Mutating a minibinder against an Hpt domain-containing protein

The target is an Hpt domain-containing protein, with the sequence: MLIEVDKELEDVFPVYIRNRQEDLMNLEISLERKDFDVLKQIGHKVAGNAAGYGLQDLGKFAKDLESSAADKKLDECQKLVVQMKDYIKGLELKFV

The starting minibinder has the sequence: MTLDEIEKELKEGSERTFRRGKHLLSIVREAAERAGLEEEFKEAAYEFAVALNAAMYAFQNLTDLVKAMKKAEAQ

Backbone model:
């Protein structure tokens, strides 16, 4: 999916995405371990930063992950992690 | 300052820091392109972006701390 983002983000975006890819690895590990505290913490972090990069849908998935982890809803957490992973993998950026 | 005022200052400071940081990178990129120093810019820009991303996370952590203080006062 093509996302138009502020041109001034061009030089900070690669590091941001690399950090999110690291987060996705940790989310997958935490799902296997049923570590709801880590799921909640990463969800909170990503929900707080995604909008600044124009990634509103990522932020919504992350906020829902934080809430679902707080409620220990493992199946919902797993679906949301898949959505976050697919969102990042499918990103195509146009800096405008 | 109240805890509410401190939280507001952290949010505004975070937003200002991010905005200025990305803007300064765009200015330096343009100058580097004119000077034929794009590769040197890429290396410096990468390190700056790492630091900026870490600072934004630190702002979030400080904001979370203030929120926890507010919750403790309400109890």

All structures and outcomes described here are computed predictions, untested by experiment.

In the first round, binder Asn53 is mutated to Val, and the design ranks far worse. Asn53, on the binder's second helix, rests against target Val15 and forms a hydrogen bond with target Tyr53. Valine cannot make that bond, which may be what this sequence needs to hold its position, but the mutant has no reliable placement on the target from which to judge. The starting design remains the parent sequence.

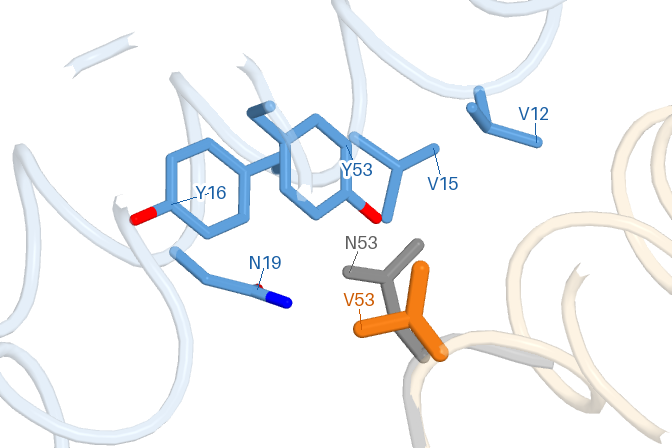
Binder Asn53 to Val, overlaid on the parent's pose, with the old side chain gray, the new one orange, and target Val12, Val15, Tyr16, Asn19 and Tyr53 blue. Dashes in these pictures mark polar contacts in a single prediction; the text counts only contacts that most of the models share.

The second round combines binder His23 to Arg, Val50 to Ile and Asn53 to Val, for a large predicted loss. In the parent sequence, His23 on the first helix forms a hydrogen bond with target Glu8, and Val50 on the second lies against target Val15. Again the complex is too uncertain for new contacts to be read. The mutation at position 53 could account for the loss by itself, so little is learned about the other two. None is kept.

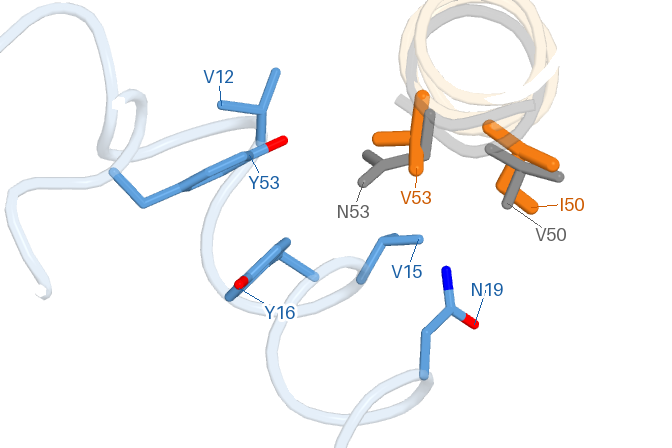
Binder Asn53 to Val and Val50 to Ile, overlaid on the parent's pose, near target Val12, Val15 and Tyr53.

The third round changes binder Tyr57 to Glu, and predicted affinity is higher. The tyrosine, on the second helix, leans on target Lys45, whereas the glutamate forms a salt bridge with target Arg20. With arginine and lysine both nearby, this part of the target probably suits a carboxylate better than a neutral ring. Glu57 enters the parent sequence.

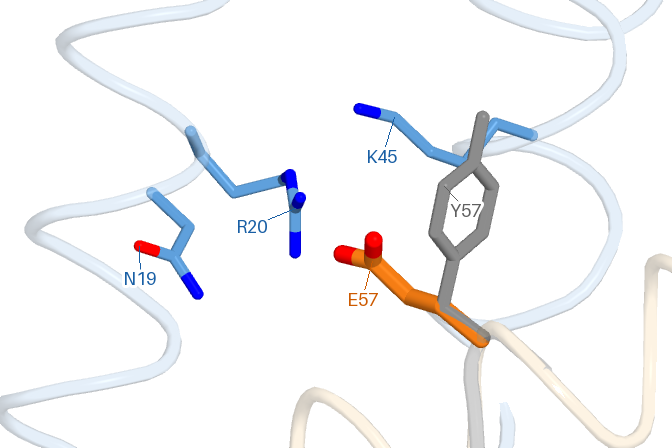
Binder Tyr57 to Glu, with target Asn19, Arg20 and Lys45.

In the fourth round, binder Glu33 to Lys, Phe41 to Tyr and Lys67 to Glu together leave the ranking about the same. Positions 33 and 67 have no lasting contact with the target, whichever charge they carry. At position 41, on the second helix, the ring stays against target Asp11 and the tyrosine adds a hydrogen bond to it. Binder Glu57 and Gln60 also settle against target Lys45. These additions bring no evident benefit, and the parent sequence stands.

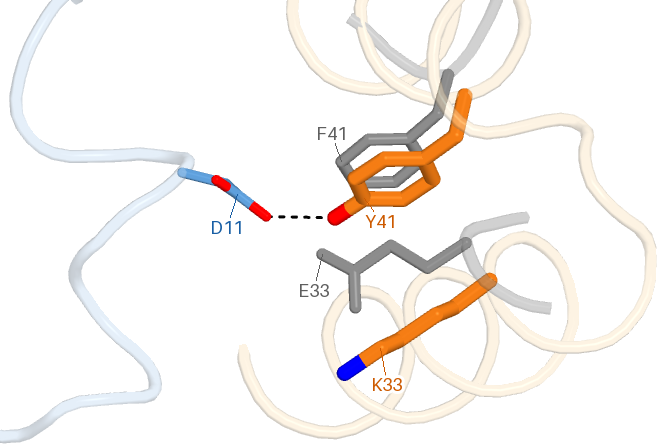
Binder Phe41 to Tyr and Glu33 to Lys, with target Asp11.

The fifth round takes binder Phe41 to Tyr alone, and computed binding is essentially unchanged. The hydrogen bond to target Asp11 reappears, as does the contact between binder Glu57 and target Lys45. A hydroxyl and a carboxylate must both give up water to pair, which may explain why the new bond is worth so little. The mutation is not retained.

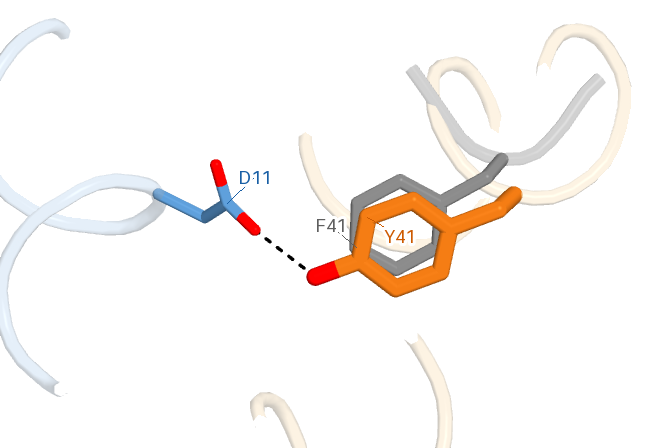
Binder Phe41 to Tyr beside target Asp11.

Binder Val50 to Leu, in the sixth round, ranks level with the parent sequence. Either side chain makes nonpolar contact with target Val15, and the larger leucine finds no additional partner. Valine apparently reaches far enough already, and it stays.

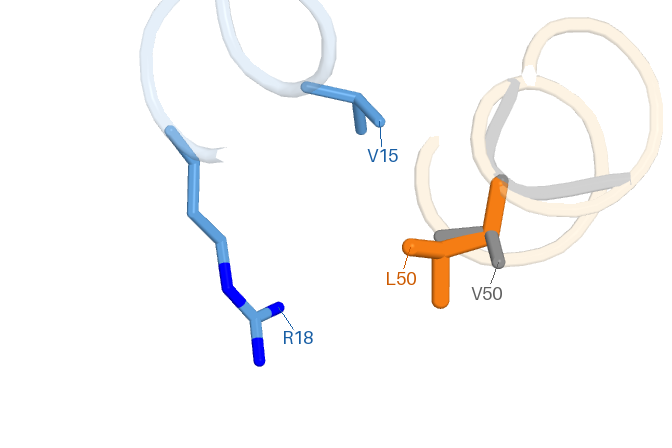
Binder Val50 to Leu, with target Val15 and Arg18.

The seventh round isolates binder Lys67 to Glu, with no appreciable change in predicted affinity. Neither residue engages the target from this position late in the second helix, although binder Glu57 again touches target Lys45. The reversed charge is probably too distant to matter, and the parent sequence keeps its lysine.

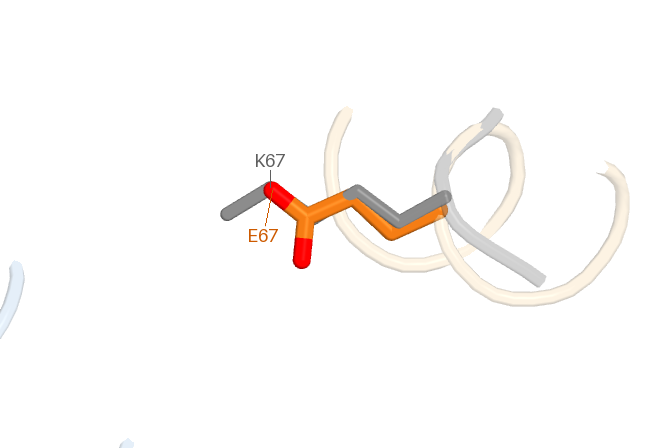
Binder Lys67 to Glu, with no target residue close enough to draw.

In the eighth round, binder Phe18 is mutated to Met, and computed binding goes down. From the first helix, the phenyl ring covers a hydrophobic patch formed by target Leu9, Val12 and Tyr53, of which methionine reaches only Tyr53. The surroundings also shift: binder Ala49 leaves target Val12, while binder Ser26, Leu52 and Asn53 meet target Glu8, Val12 and Tyr16, respectively. A slender, flexible chain seems to fill the patch less well than a broad ring, so Phe18 remains.

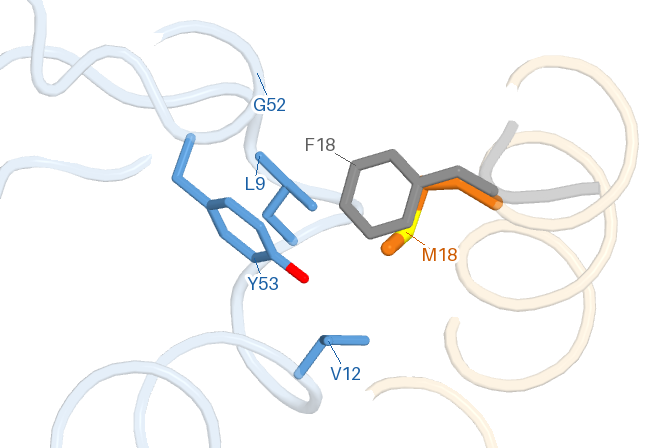
Binder Phe18 to Met, with target Leu9, Val12, Gly52 and Tyr53.

The ninth round, binder Glu57 to Trp, gives a predicted loss. The salt bridge to target Arg20 disappears, and tryptophan lies against target Lys45, as the original tyrosine does. Binder Gln60 gains contact with target Lys45 and hydrogen bonds to its backbone and to target Asn49, but these do not compensate. Both aromatic residues at position 57 rank below glutamate, which suggests that charge pairing matters more here than bulk. Glu57 is retained.

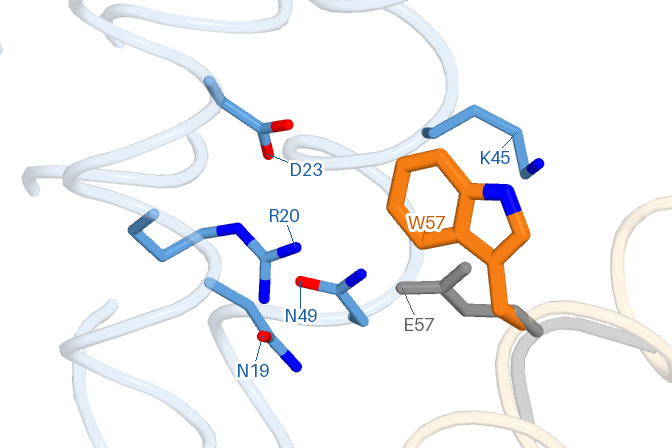
Binder Glu57 to Trp, with target Arg20, Lys45 and Asn49 among the residues drawn.

With binder His23 to Arg, Ser26 to Ala and Gln60 to Leu, the tenth round ranks lower. Arg23 only grazes target Glu8, where histidine makes a hydrogen bond. Position 26 sits at the fringe of target Glu8 and Asp11 as either serine or alanine. On the second helix, Leu60 rests on target His44 and Lys45 but cannot reproduce the glutamine's hydrogen bond to the His44 backbone. Binder Glu57 also gains contact with target Lys45. The lost hydrogen bonds are a plausible cause, though no single mutation can be blamed, and all three are dropped.

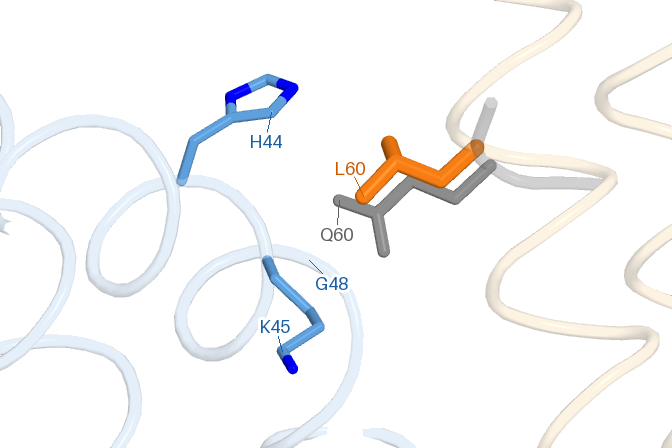
Binder Gln60 to Leu, with target His44, Lys45 and Gly48.

The eleventh round applies binder Asn53 to Val to the current parent sequence, and the result is a predicted gain. With Glu57 present, Asn53 no longer has its hydrogen bond to target Tyr53 and merely brushes that residue and target Val15, Tyr16, Asn19 and Arg20. Valine makes a definite nonpolar contact with target Val15. Binder Ala49 loses its own contact there, while binder Ser26 meets target Glu8, and binder Gln60 touches target Lys45 and bonds to its backbone. Val53 is carried forward.

The same mutation ranks far worse in the first round, and the two backgrounds differ only at position 57. A reasonable inference is that the salt bridge from Glu57 relieves Asn53 of an anchoring role, leaving an unpaired polar group where a hydrophobic one fits better.

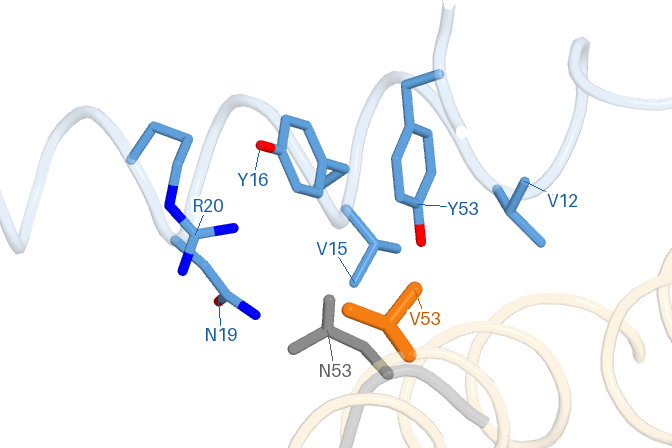
Binder Asn53 to Val, with target Val15, Tyr16, Arg20 and Tyr53 among its neighbours.

In the twelfth round, binder His23 to Lys, Leu25 to Lys and Gln60 to Ser send computed binding sharply down. In the parent sequence, His23 bonds to target Glu8, Leu25 on the first helix touches target Asp11, and Gln60 bonds to the backbone of target His44 and Lys45. The mutant cannot be placed with confidence, so its contacts offer no explanation. Serine may be too short to reach that backbone, and lysines near acidic residues evidently guarantee no gain. The parent sequence is unchanged.

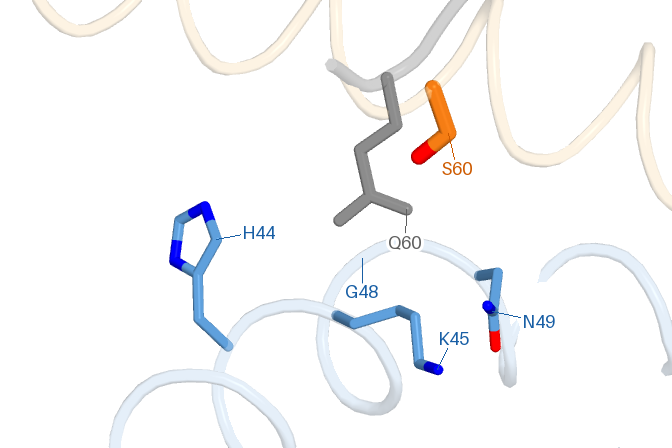
Binder Gln60 to Ser, with target His44, Lys45, Gly48 and Asn49.

The thirteenth round returns to binder Lys67 to Glu, now alongside Val53, and the ranking holds about steady. The position still has no stable partner on the target, and the mutation is again set aside.

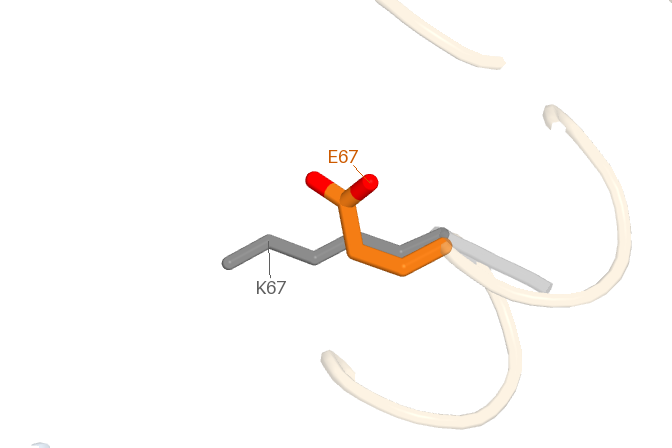
Binder Lys67 to Glu, with no target residue within drawing range.

Binder Glu9 to Arg, in the fourteenth round, leaves predicted affinity much as it was. This site on the first helix stays out of regular contact with the target in both forms, so it appears indifferent to charge. Glu9 stays.

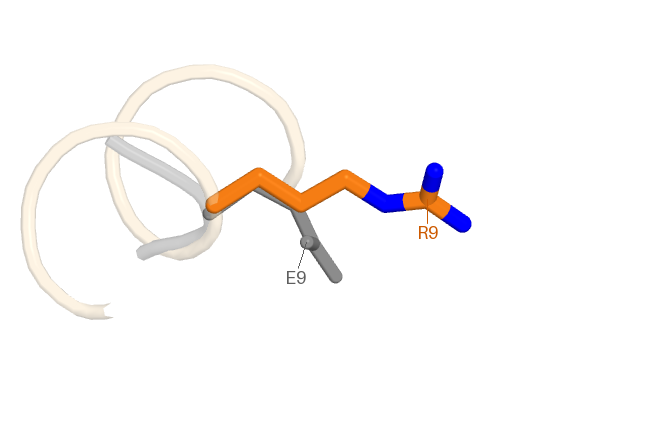
Binder Glu9 to Arg, with no target residue near enough to show.

The fifteenth round introduces binder Lys22 to Tyr, Arg29 to Lys and Gln60 to Ser, and predicted affinity is far lower. On the first helix, Tyr22 gives up the lysine's salt bridge to target Asp6. It still touches target Glu8 and Leu9, and extends to target Val12 and a hydrogen bond with target Tyr53. Lys29 keeps the arginine's salt bridge to target Asp11 and adds another to Glu10, while Ser60 loses hold of the target. Binder Phe18, His23 and Leu25 also lose their packing against target Val12, Glu8 and Asp11, respectively.

The new contacts apparently cannot replace the old ones. Both rounds containing Ser60 rank far worse, but neither separates it from its companions. None of these mutations is kept.

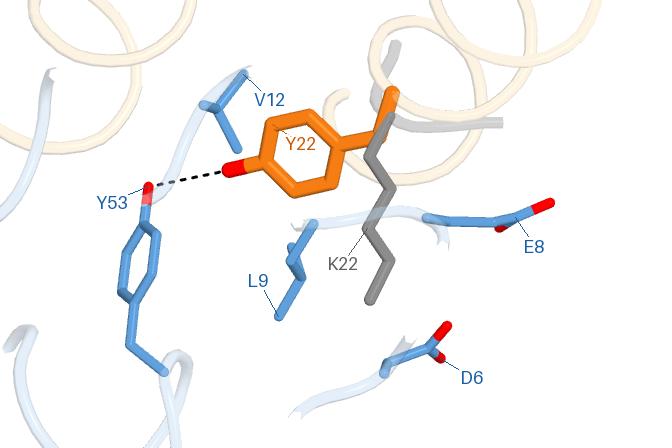
Binder Lys22 to Tyr, with target Asp6, Glu8, Leu9, Val12 and Tyr53.

The sixteenth round combines binder Phe41 to Tyr, Tyr46 to Glu and Lys67 to Glu, and the design ranks better. Tyr46, on the second helix, lies against target Val15 and Arg18 with a hydrogen bond to the arginine, and Glu46 exchanges these contacts for a salt bridge with Arg18. Tyr41 again bonds to target Asp11, and Glu67 remains unengaged. Binder Arg29 adds a salt bridge to target Glu10 and binder Ala49 regains target Val15, while binder Phe18 and Leu25 part from target Val12 and Asp11, respectively.

Because Tyr41 and Glu67 are each neutral in earlier rounds, Glu46 is the likeliest contributor. It is never tried alone, however, and position 53 shows how much background can matter, so the gain belongs to the set. All three mutations are kept.

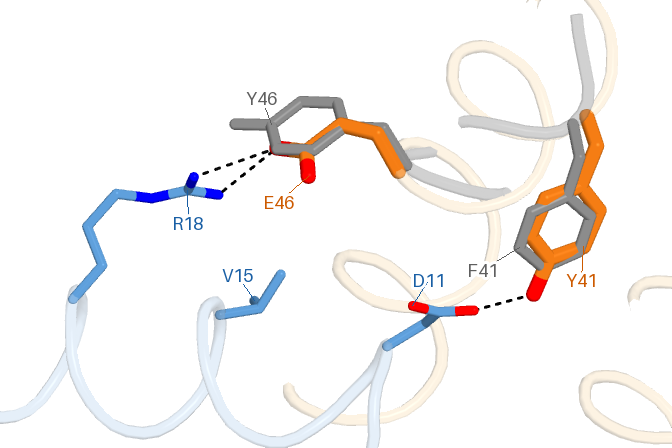
Binder Tyr46 to Glu and Phe41 to Tyr, with target Asp11, Val15 and Arg18.

The best design overall carries Phe41 to Tyr, Tyr46 to Glu, Asn53 to Val, Tyr57 to Glu and Lys67 to Glu. It ranks far better than the start, and its interface is predicted with confidence.

Its sequence is: MTLDEIEKELKEGSERTFRRGKHLLSIVREAAERAGLEEEYKEAAEEFAVALVAAMEAFQNLTDLVEAMKKAEAQ

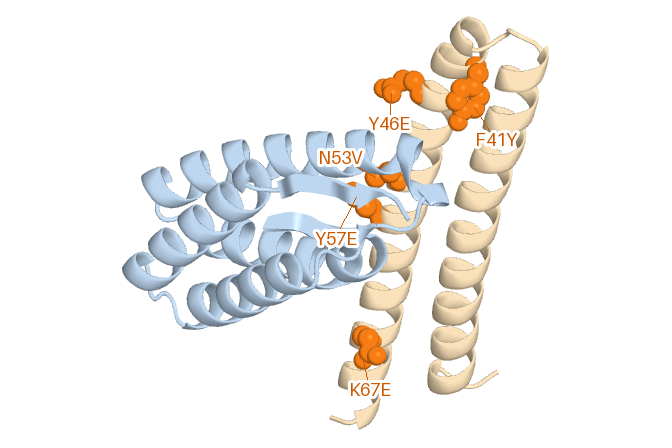
The whole final complex, with the target pale blue, the binder pale orange and the side chains that differ from the start as orange spheres.

Against this target, the predictions favor a hydrophobic centre bordered by complementary charges. In the centre, binder position 18 is better served by a phenyl ring than by methionine against target Leu9 and Tyr53, while aliphatic side chains at binder positions 49, 50, 52 and 53 cover target Val12 and Val15. Valine at 53 is favored only with Glu57 in place. The target's acidic Asp6, Glu8, Glu10 and Asp11 are met by positive charges and hydrogen bond donors, namely binder Lys22, His23 and Arg29, with either Phe or Tyr at 41. Target Arg18 and Arg20 pair with glutamates at binder positions 46 and 57, the evidence being more direct for 57. Binder Gln60 and Asp64 supply polar side chains that form hydrogen bonds around target His44.

The predictions disfavor aromatic residues at binder position 57 and combinations that remove the polar contacts of Gln60 together with those of Lys22 or His23. They show no benefit from simply reversing charges away from the interface, as at binder positions 9 and 67.